Fitting an antibody Fv to an Enterococcus PTS fructose transporter subunit IIB

The chemical problem on this site of the Enterococcus PTS fructose transporter subunit IIB is how to cover exposed hydrophobic side chains, spread over helices and loops, while accommodating the charged groups beside them. Every structure and binding outcome here comes from computation, with nothing measured.

The target sequence is: MTKIVAVTACIAGIAHTYMAKANLEKFAKKKGLDIKVETQGAMGIENKLSISDVSEADVVIFAVDTNVSERGRFDGKPILTVGTSEVVKDGEETIDEAIALINK

The starting Fv is: VH: EVQLVESGAEVKKPGSSVKVSCKASGDTSDVAIFSWVRQAPGQGLEWMGGILPFLEMANYAQKFQGRVTITADESTSTAYMELSSLRSEDTAVYYCARTEYLDPRGEGELPVKEVWGQGTTVTVSS VL: QSALTQPASVSGSLGQSVTISCTGSSSNGFSKLGVSWYQQHPGKAPNLMIYDNKRPSGVSNRFSGSKSGNTASLTISGLQAEDEADYYCSSEATPLDVVFGGGTKLTVL

Computed backbone of the complex, before any changes:
Amino acid sequence: MTKIVAVTACIAGIAHTYMAKANLEKFAKKKGLDIKVETQGAMGIENKLSISDVSEADVVIFAVDTNVSERGRFDGKPILTVGTSEVVKDGEETIDEAIALINK
Amino acid sequence: EVQLVESGAEVKKPGSSVKVSCKASGDTSDVAIFSWVRQAPGQGLEWMGGILPFLEMANYAQKFQGRVTITADESTSTAYMELSSLRSEDTAVYYCARTEYLDPRGEGELPVKEVWGQGTTVTVSS
Amino acid sequence: QSALTQPASVSGSLGQSVTISCTGSSSNGFSKLGVSWYQQHPGKAPNLMIYDNKRPSGVSNRFSGSKSGNTASLTISGLQAEDEADYYCSSEATPLDVVFGGGTKLTVL
């Protein structure tokens, strides 16, 4: 089963990080894919991805409007970077683009 | 500007259900949440639940889980809240609120707009 | 989420400043929650005054919000008669997971 990990991060409030996370989870589930989503905000990291979570992942999605904290955890993985608003507007396209990156 | 209009007042018997509508009009966006908040006479505000229609996601306060259903019809910009198994303590004003979330990269001060309906009085009596 | 605690009432004189507190449970990581403040006049719907410590367009700059540790605060400066109302804090873990405080009645003397 394809495994995706994602980070959502926004410069204002919690709404876009939540909506982006929710949309990624919705479309990964619709496509039968495994996904785990970490959120990063001004007050810290929620659902932090472990070393094993990242190691087992086939692709990483950064759904972000700002820099990703502790980015070095993801070195060596295929990474798709998009803004939070793009994910909110089209989570299916985001998931499809991430899958395509695996097979590059 | 967005305006919200709720359905009219209702008088219900215990054990029945009520369904309140909340119609948004004006310049609306696709990224918004409808929320339902009630207020019993002389009491505070109580969040019941909300729906994010474009993701087809709803969630409810634990107190109302199993009795409340919130739905939305995007084609009419209308949300609905249905509360079942009514009791006398469900007598309250039921407010809807609609919160739009704007692109945070494009906003200078506040990336949210929120409007409230006028409230729907529901009275539950034998 | 856990309940939010507000004082039942506060008072202040015209032109003074008042602060209304909203205290969360430490068990829910209150510092990570979004906190909003609402004003409600009798017979009217609530009105959003502060969203996550920021002021919406059209809200007087006499209203400000802050949060430190397990407590959020609404400060109203230069009190005016129309500020007499009920004030509610709310916290959100997500936009679909919200809790209101019990409310504070502000009396302007």
């Amino acid at each position: 089963m394809t495994k995706i990990v994602a980070v959502t991060a926004c410069i204002a409030g919690i709404a876009h990080t939540y909506m982006a996370k929710a949309n990624l989870e919705k479309f990964a589930k619709k496509k039968g894919l495994d996904i785990k989503v970490e959120t990063q905000g001004a007050m810290g990291i929620e659902n932090k991805l472990s070393i094993s979570d990242v190691s087992e992942a086939d692709v990483v999605i950064f759904a972000v409007d700002t820099n990703v904290s502790e980015r070095g955890r993801f070195d060596g993985k295929p990474i798709l970077t998009v803004g939070t608003s793009e994910v909110v507007k089209d989570g299916e396209e985001t998931i499809d683009e991430a899958i395509a990156l695996i097979n590059k | 500007e967005v305006q919200l209009v709720e359905s009219g007042a209702e008088v219900k018997k215990p054990g029945s259900s009520v369904k309140v509508s909340c119609k948004a009009s004006g310049d609306t966006s696709d990224v918004a949440i409808f929320s339902w908040v009630r207020q019993a006479p002389g009491q505070g505000l109580e969040w019941m639940g909300g729906i994010l229609p474009f993701l087809e996601m709803a969630n409810y306060a634990q107190k109302f889980q199993g009795r409340v259903t919130i739905t939305a019809d995007e084609s009419t910009s209308t949300a609905y809240m249905e509360l079942s198994s009514l009791r006398s303590e469900d007598t309250a004003v039921y407010y809807c609120a609609r919160t739009e979330y704007l692109d945070p990269r494009g906003e200078g001060e506040l990336p949210v707009k929120e409007v409230w309906g006028q409230g729907t009085t529901v009275t539950v009596s034998s | 989420q856990s309940a939010l605690t507000q004082p039942a009432s506060v008072s202040g004189s015209l032109g003074q400043s008042v602060t209304i507190s909203c205290t969360g449970s430490s068990s829910n990581g209150f510092s990570k929650l979004g906190v909003s403040w609402y004003q409600q006049h009798p017979g009217k719907a609530p009105n959003l005054m502060i969203y996550d410590n920021k002021r919406p367009s059209g809200v007087s700059n006499r209203f400000s919000g802050s949060k430190s540790g397990n407590t959020a605060s609404l400060t109203i400066s230069g009190l005016q008669a129309e500020d007499e109302a009920d004030y509610y804090c709310s916290s959100e873990a997500t936009p679909l997971d919200v809790v209101f405080g019990g409310g504070t009645k502000l009396t302007v003397l």

Numbering runs sequentially along each chain rather than following an antibody scheme. Binder residues are labelled heavy or light, and unlabelled residues are the target's. Each variant is built on the reference, meaning the best design so far, and compared with it.

Incorporating light Leu96Pro is predicted to reduce affinity. This CDR-L3 leucine only grazes Tyr18, and the variant cannot be placed reliably on the target. With so little contact to lose, the cost may come from proline constraining the loop backbone.

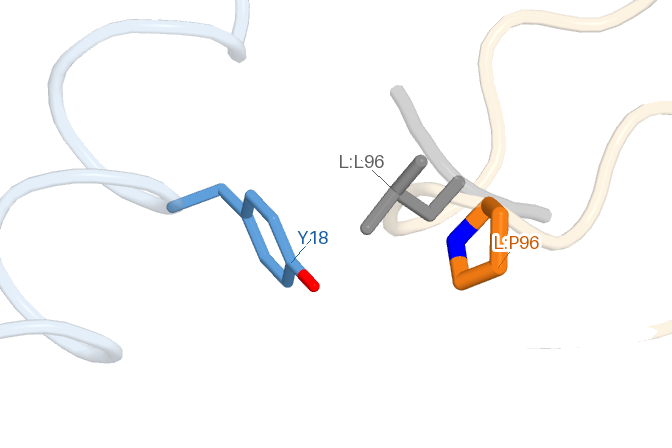
Light Leu96Pro is overlaid on the reference pose near Tyr18, with the old side chain gray, the new one orange and target residues blue. In every panel, a dashed line is a polar contact in that particular model; the text follows the consensus of the predictions, so the two can differ.

The modelled effect of heavy Val31Asp/Arg105Pro with light Ala93Leu is reduced engagement. In the reference, heavy Val31 lies against Met19 and Val88, heavy Arg105 meets Asp65 and forms a salt bridge with Glu86, and light Ala93 brushes Ile14. No dependable pose emerges. Putting a charge beside hydrophobic residues and removing an ion pair are both plausible costs.

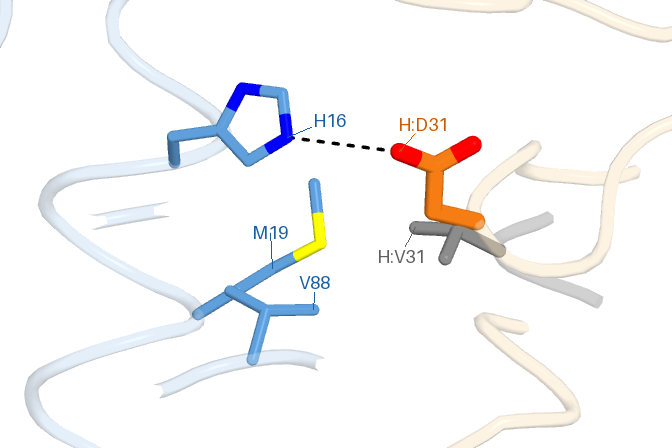
Heavy Val31Asp is shown with His16, Met19 and Val88.

Relative to the reference, light Ala93Ile makes the predicted interaction much weaker. The alanine scarcely reaches Ile14, and the variant's binding mode is uncertain. This part of CDR-L3 may lack room for a larger, branched side chain.

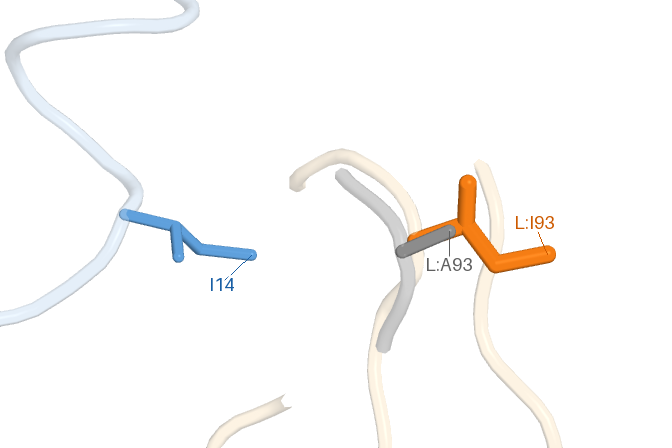
Light Ala93Ile is overlaid on the reference pose beside Ile14.

When you put heavy Pro104Ala/Arg105Phe and light Glu92Leu into the binder, computed affinity falls sharply. Heavy Pro104 normally rests on Cys10 and His16, heavy Arg105 pairs with Glu86, and light Glu92 contacts Ile14. The new contacts cannot be trusted, but CDR-H3 gives up both a rigid ring and a charge suited to its acidic neighbours, which could explain the drop.

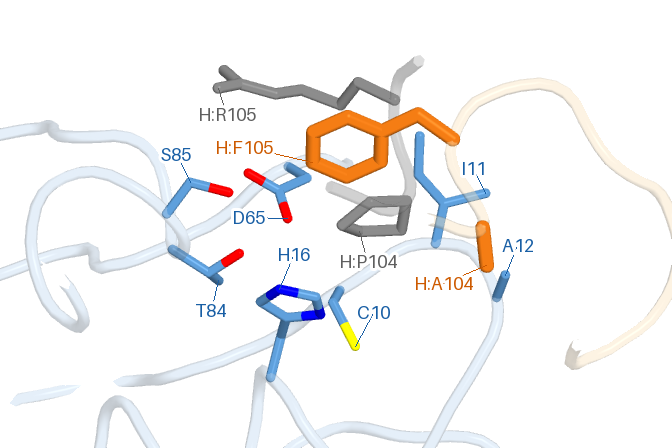
Heavy Pro104Ala/Arg105Phe is shown with target residues including Cys10, His16, Asp65 and Ser85.

The variant with heavy Glu56Asp/Leu102Tyr and light Pro95Val seemingly has far lower predicted affinity. The two original heavy residues just skim Lys26 and His16, respectively, whereas light Pro95 sits against Ala15 and Tyr18. That makes losing the proline a suspect, though three mutations and no reliable pose leave the cause open.

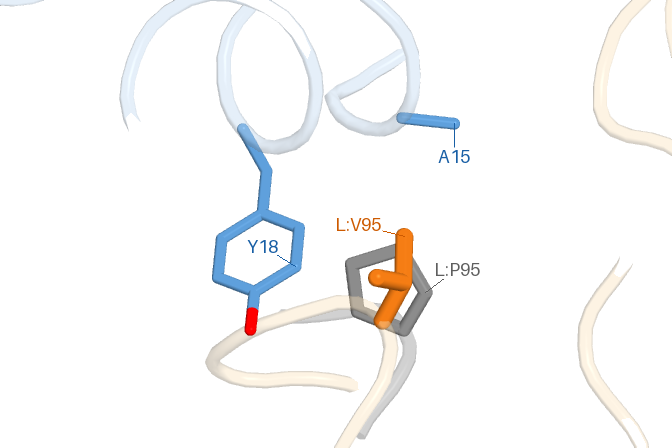
Light Pro95Val is overlaid on the reference pose with Ala15 and Tyr18.

Incorporating heavy Val31Tyr/Asp103Ser with light Ser31Ile is expected to leave affinity about the same. Heavy Tyr31 keeps Val88 but loses Met19, which heavy Ile33 picks up. Heavy Ser103 lacks the aspartate's hydrogen bond to Ser85, and light position 31 loses a marginal touch on Met43. Gains and losses may cancel, and the starting design remains the reference.

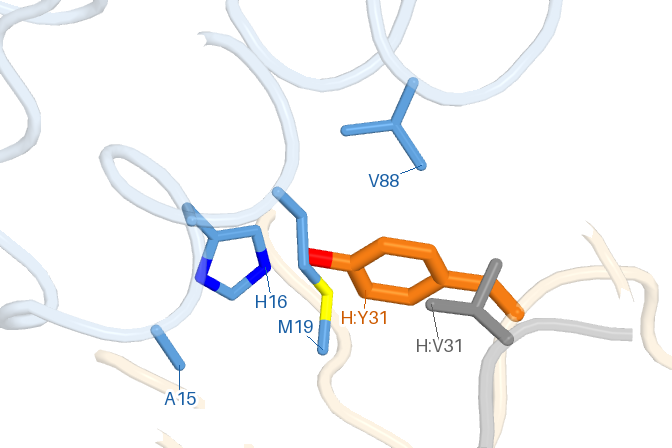
Heavy Val31Tyr is shown with Ala15, His16, Met19 and Val88.

The effect of heavy Leu110Val with light Gly34Pro is improved engagement in the model. Light Pro34 in CDR-L1 settles against Ile14, which glycine hardly reaches, while heavy position 110 makes no lasting target contact either way. Added nonpolar contact and a stiffer loop are a reasonable explanation, but neither mutation is tested alone. Both carry forward.

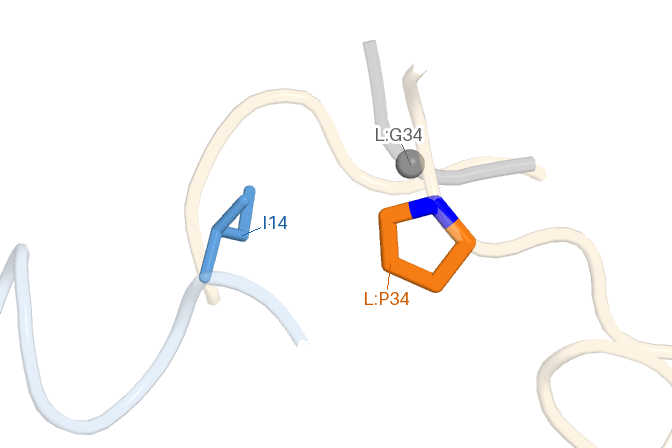
Light Gly34Pro is shown beside Ile14.

Relative to this reference, heavy Leu52Val makes the predicted interaction neither stronger nor weaker. The shorter CDR-H2 side chain lets go of Met19, and heavy Arg105 loses a salt bridge to Asp65. Heavy Ile33 again takes up Met19, perhaps compensating. The mutation is not kept.

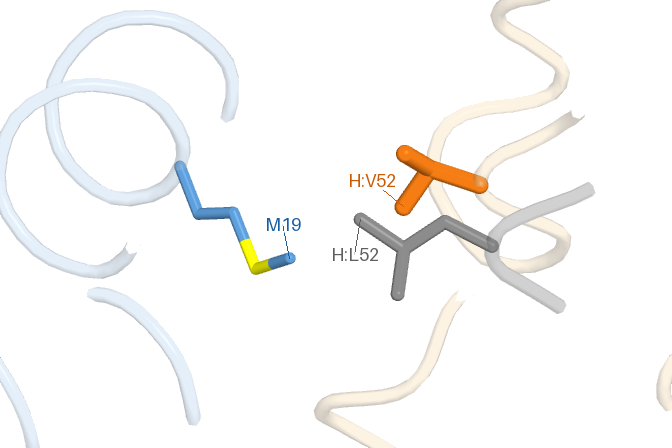
Heavy Leu52Val is shown beside Met19.

When you put in heavy Leu102Gln and light Pro34Trp, predicted affinity falls steeply. Heavy Leu102 has only a glancing contact with His16, while light Pro34 covers Ile14. Tryptophan may be too bulky to take the proline's place, but there is no convincing pose to check, and the glutamine could contribute.

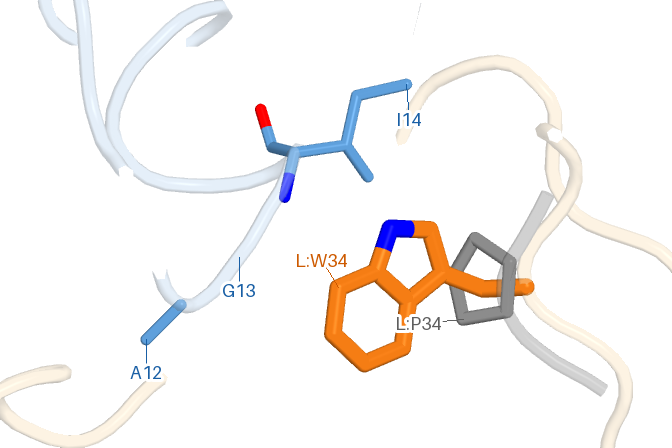
Light Pro34Trp is shown with Ala12, Gly13 and Ile14.

The heavy Leu52Ile variant's computed affinity comes out higher than the reference's. The side chain shifts its contact from Met19 to Tyr18, while heavy Phe54 and heavy Leu55 both close onto Met19. Isoleucine branches near the backbone like valine but keeps leucine's size, a combination that may seat CDR-H2 better on this helix. This becomes the reference.

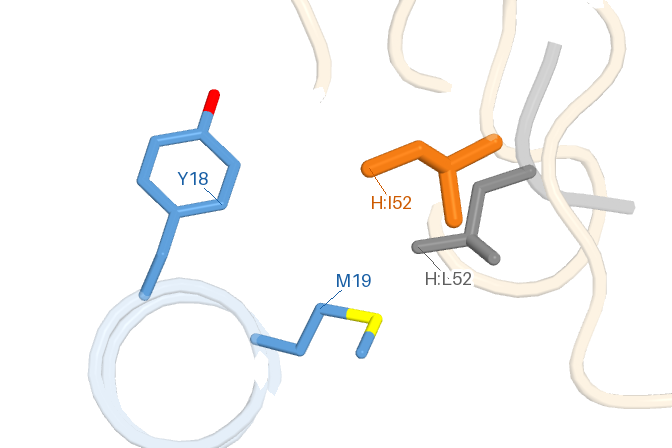
Heavy Leu52Ile is shown with Tyr18 and Met19.

Incorporating heavy Ile52Phe/Met57Tyr with light Pro95Met is predicted to reduce affinity greatly. Both heavy positions leave Tyr18, the phenylalanine moving to Met19 and the tyrosine finding no stable partner. Light Met95 keeps Tyr18 but trades Ala15 for Met19. Elsewhere, heavy Phe54 loses Met19, heavy Asp103 its Ser85 hydrogen bond, and light Lys32 its Met43 contact. Such scattered losses suggest that the added bulk shifts the whole fit.

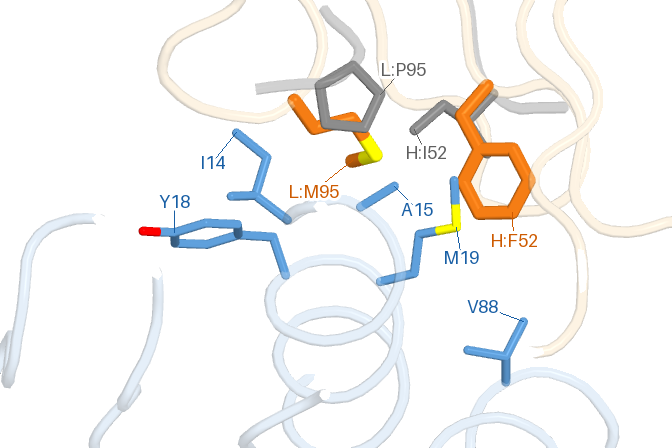
Light Pro95Met and heavy Ile52Phe are shown with Ile14, Ala15, Tyr18, Met19 and Val88.

The modelled effect of light Pro95Ile alone is reduced engagement. Isoleucine retains Ala15 and Tyr18 and adds Ile14 and Met19, but light Pro34 loses its hold on Ile14. A wider reach at one position need not help the interface, and proline may also matter for the shape of CDR-L3.

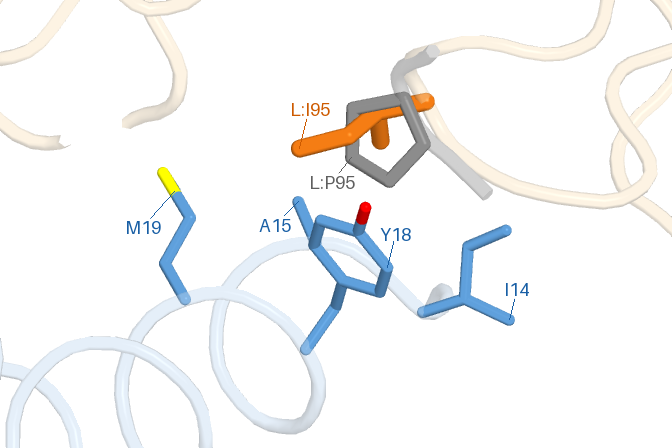
Light Pro95Ile is shown with Ile14, Ala15, Tyr18 and Met19.

Relative to the reference, light Lys32Phe leaves the predicted interaction about as strong. Both side chains lie against Ala42 and Met43, so lysine's hydrocarbon stem apparently serves as well as a ring. The reference is unchanged.

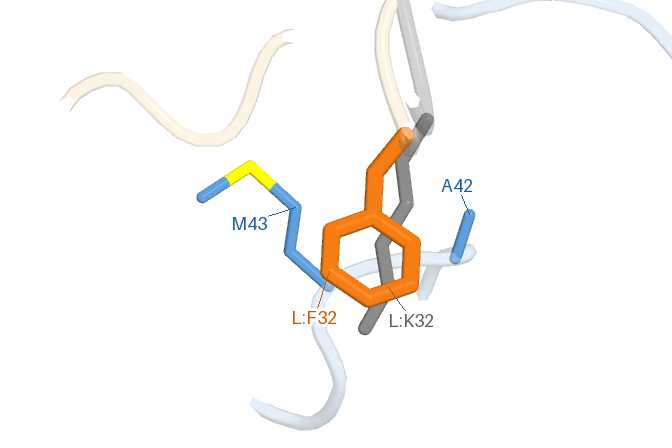
Light Lys32Phe is shown with Ala42 and Met43.

When you put in heavy Val31Phe/Asp103Ser and light Lys32Tyr, expected affinity falls a long way. The mutated positions keep their partners: Val88 for heavy Phe31, a Ser85 hydrogen bond for heavy Ser103 (with less packing), and Ala42 and Met43 for light Tyr32. However, heavy Phe54 loses Met19, heavy Pro104 loses Cys10 and heavy Arg105 stops packing against Asp65. Together the mutations seem to unseat CDR-H2 and CDR-H3.

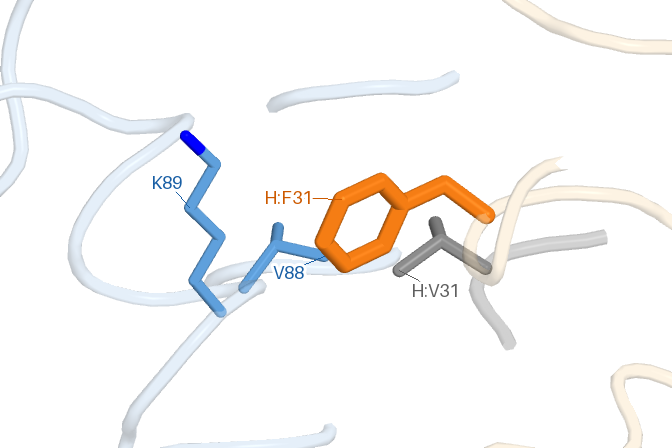
Heavy Val31Phe is shown with Val88 and Lys89.

The variant with heavy Ile33Thr and light Lys32Phe/Asp52Gln has higher predicted affinity than the reference. Heavy Thr33 now brushes Met19, light Phe32 keeps Ala42 and Met43, and light Gln52 grazes Ala12 as well as Gly13. Heavy Ile52 and light Pro95 both gain contact with Met19, so better enclosure of that methionine may be the benefit. Since light Lys32Phe alone is neutral, at least one of the other mutations appears necessary. All three carry forward.

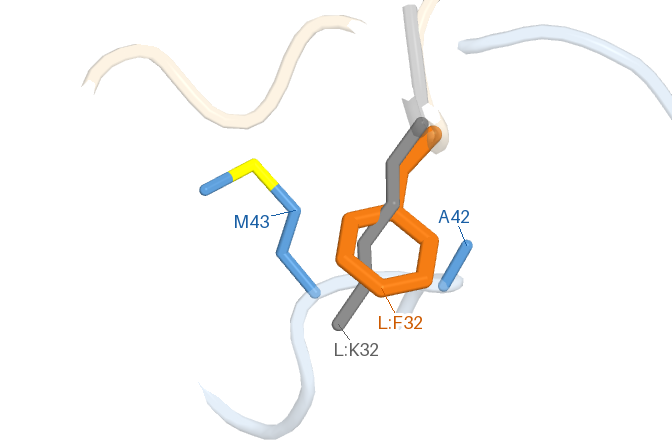
Light Lys32Phe is shown in this variant beside Ala42 and Met43.

Incorporating light Gly29Lys/Phe32Lys/Gln52Asp is not expected to alter affinity appreciably. Light Lys29 leans on Met43, which glycine only skims, and light Lys32 holds Ala42 and Met43. Light Asp52 makes no persistent contact, while light Pro95 adds Ile14. Undoing two of the previous three mutations without cost points toward heavy Thr33 as the useful one, though light Lys29 could be compensating. The reference stays.

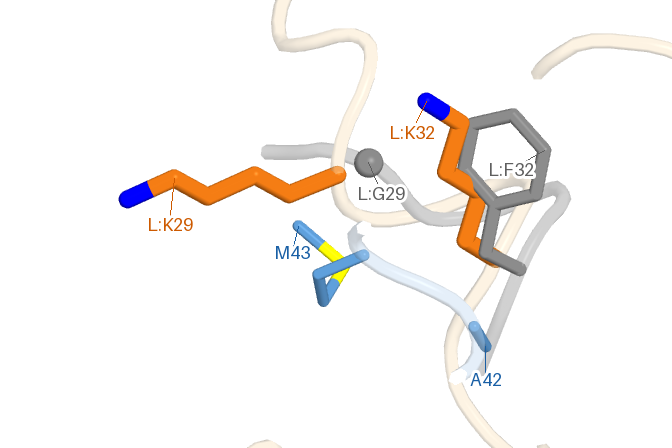
Light Gly29Lys/Phe32Lys is shown with Ala42 and Met43.

The best design overall carries heavy Ile33Thr/Leu52Ile/Leu110Val and light Lys32Phe/Gly34Pro/Asp52Gln. Its interface is confidently modelled, and it is predicted to bind far better than the start.

Its sequence is: VH: EVQLVESGAEVKKPGSSVKVSCKASGDTSDVATFSWVRQAPGQGLEWMGGIIPFLEMANYAQKFQGRVTITADESTSTAYMELSSLRSEDTAVYYCARTEYLDPRGEGEVPVKEVWGQGTTVTVSS VL: QSALTQPASVSGSLGQSVTISCTGSSSNGFSFLPVSWYQQHPGKAPNLMIYQNKRPSGVSNRFSGSKSGNTASLTISGLQAEDEADYYCSSEATPLDVVFGGGTKLTVL

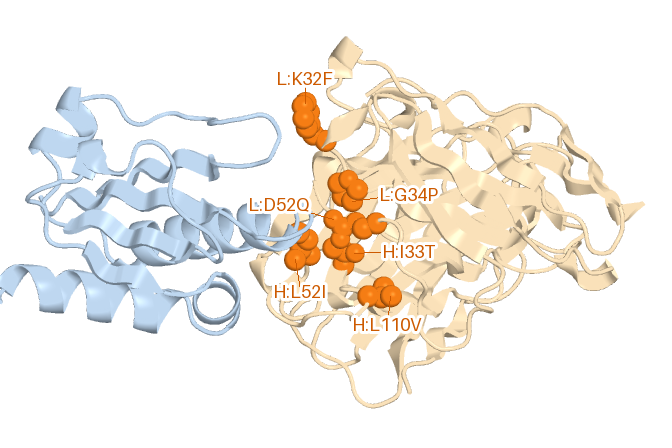
The whole final complex shows the target in pale blue, the binder in pale orange and side chains differing from the start as orange spheres.

For this target, the predictions favor a close hydrophobic fit around Ala15, Tyr18 and Met19. Heavy Ile52, Phe54, Leu55, Met57 and Tyr101 supply it together with light Thr94 and light Pro95. Isoleucine does better than leucine or valine at heavy 52, and a small threonine appears to suit heavy 33. Around that core, the favored design places light Pro34 on Ile14, heavy Val31 on Val88, and the heavy Phe54 backbone in a hydrogen bond with Lys26. In CDR-H3 it keeps heavy Asp103 bonded to Ser85, heavy Pro104 against Cys10 and His16, and a positive heavy Arg105 by Asp65 and Glu86. Light 32 accepts either lysine or phenylalanine over Ala42 and Met43.

The predictions argue against enlarging light Ala93 or replacing light Pro95. Less firmly, because the evidence comes from combined mutations, they also disfavor removing heavy Pro104 or heavy Arg105, putting an acid at heavy 31, and placing large aromatics at heavy 52, heavy 57 or light 34.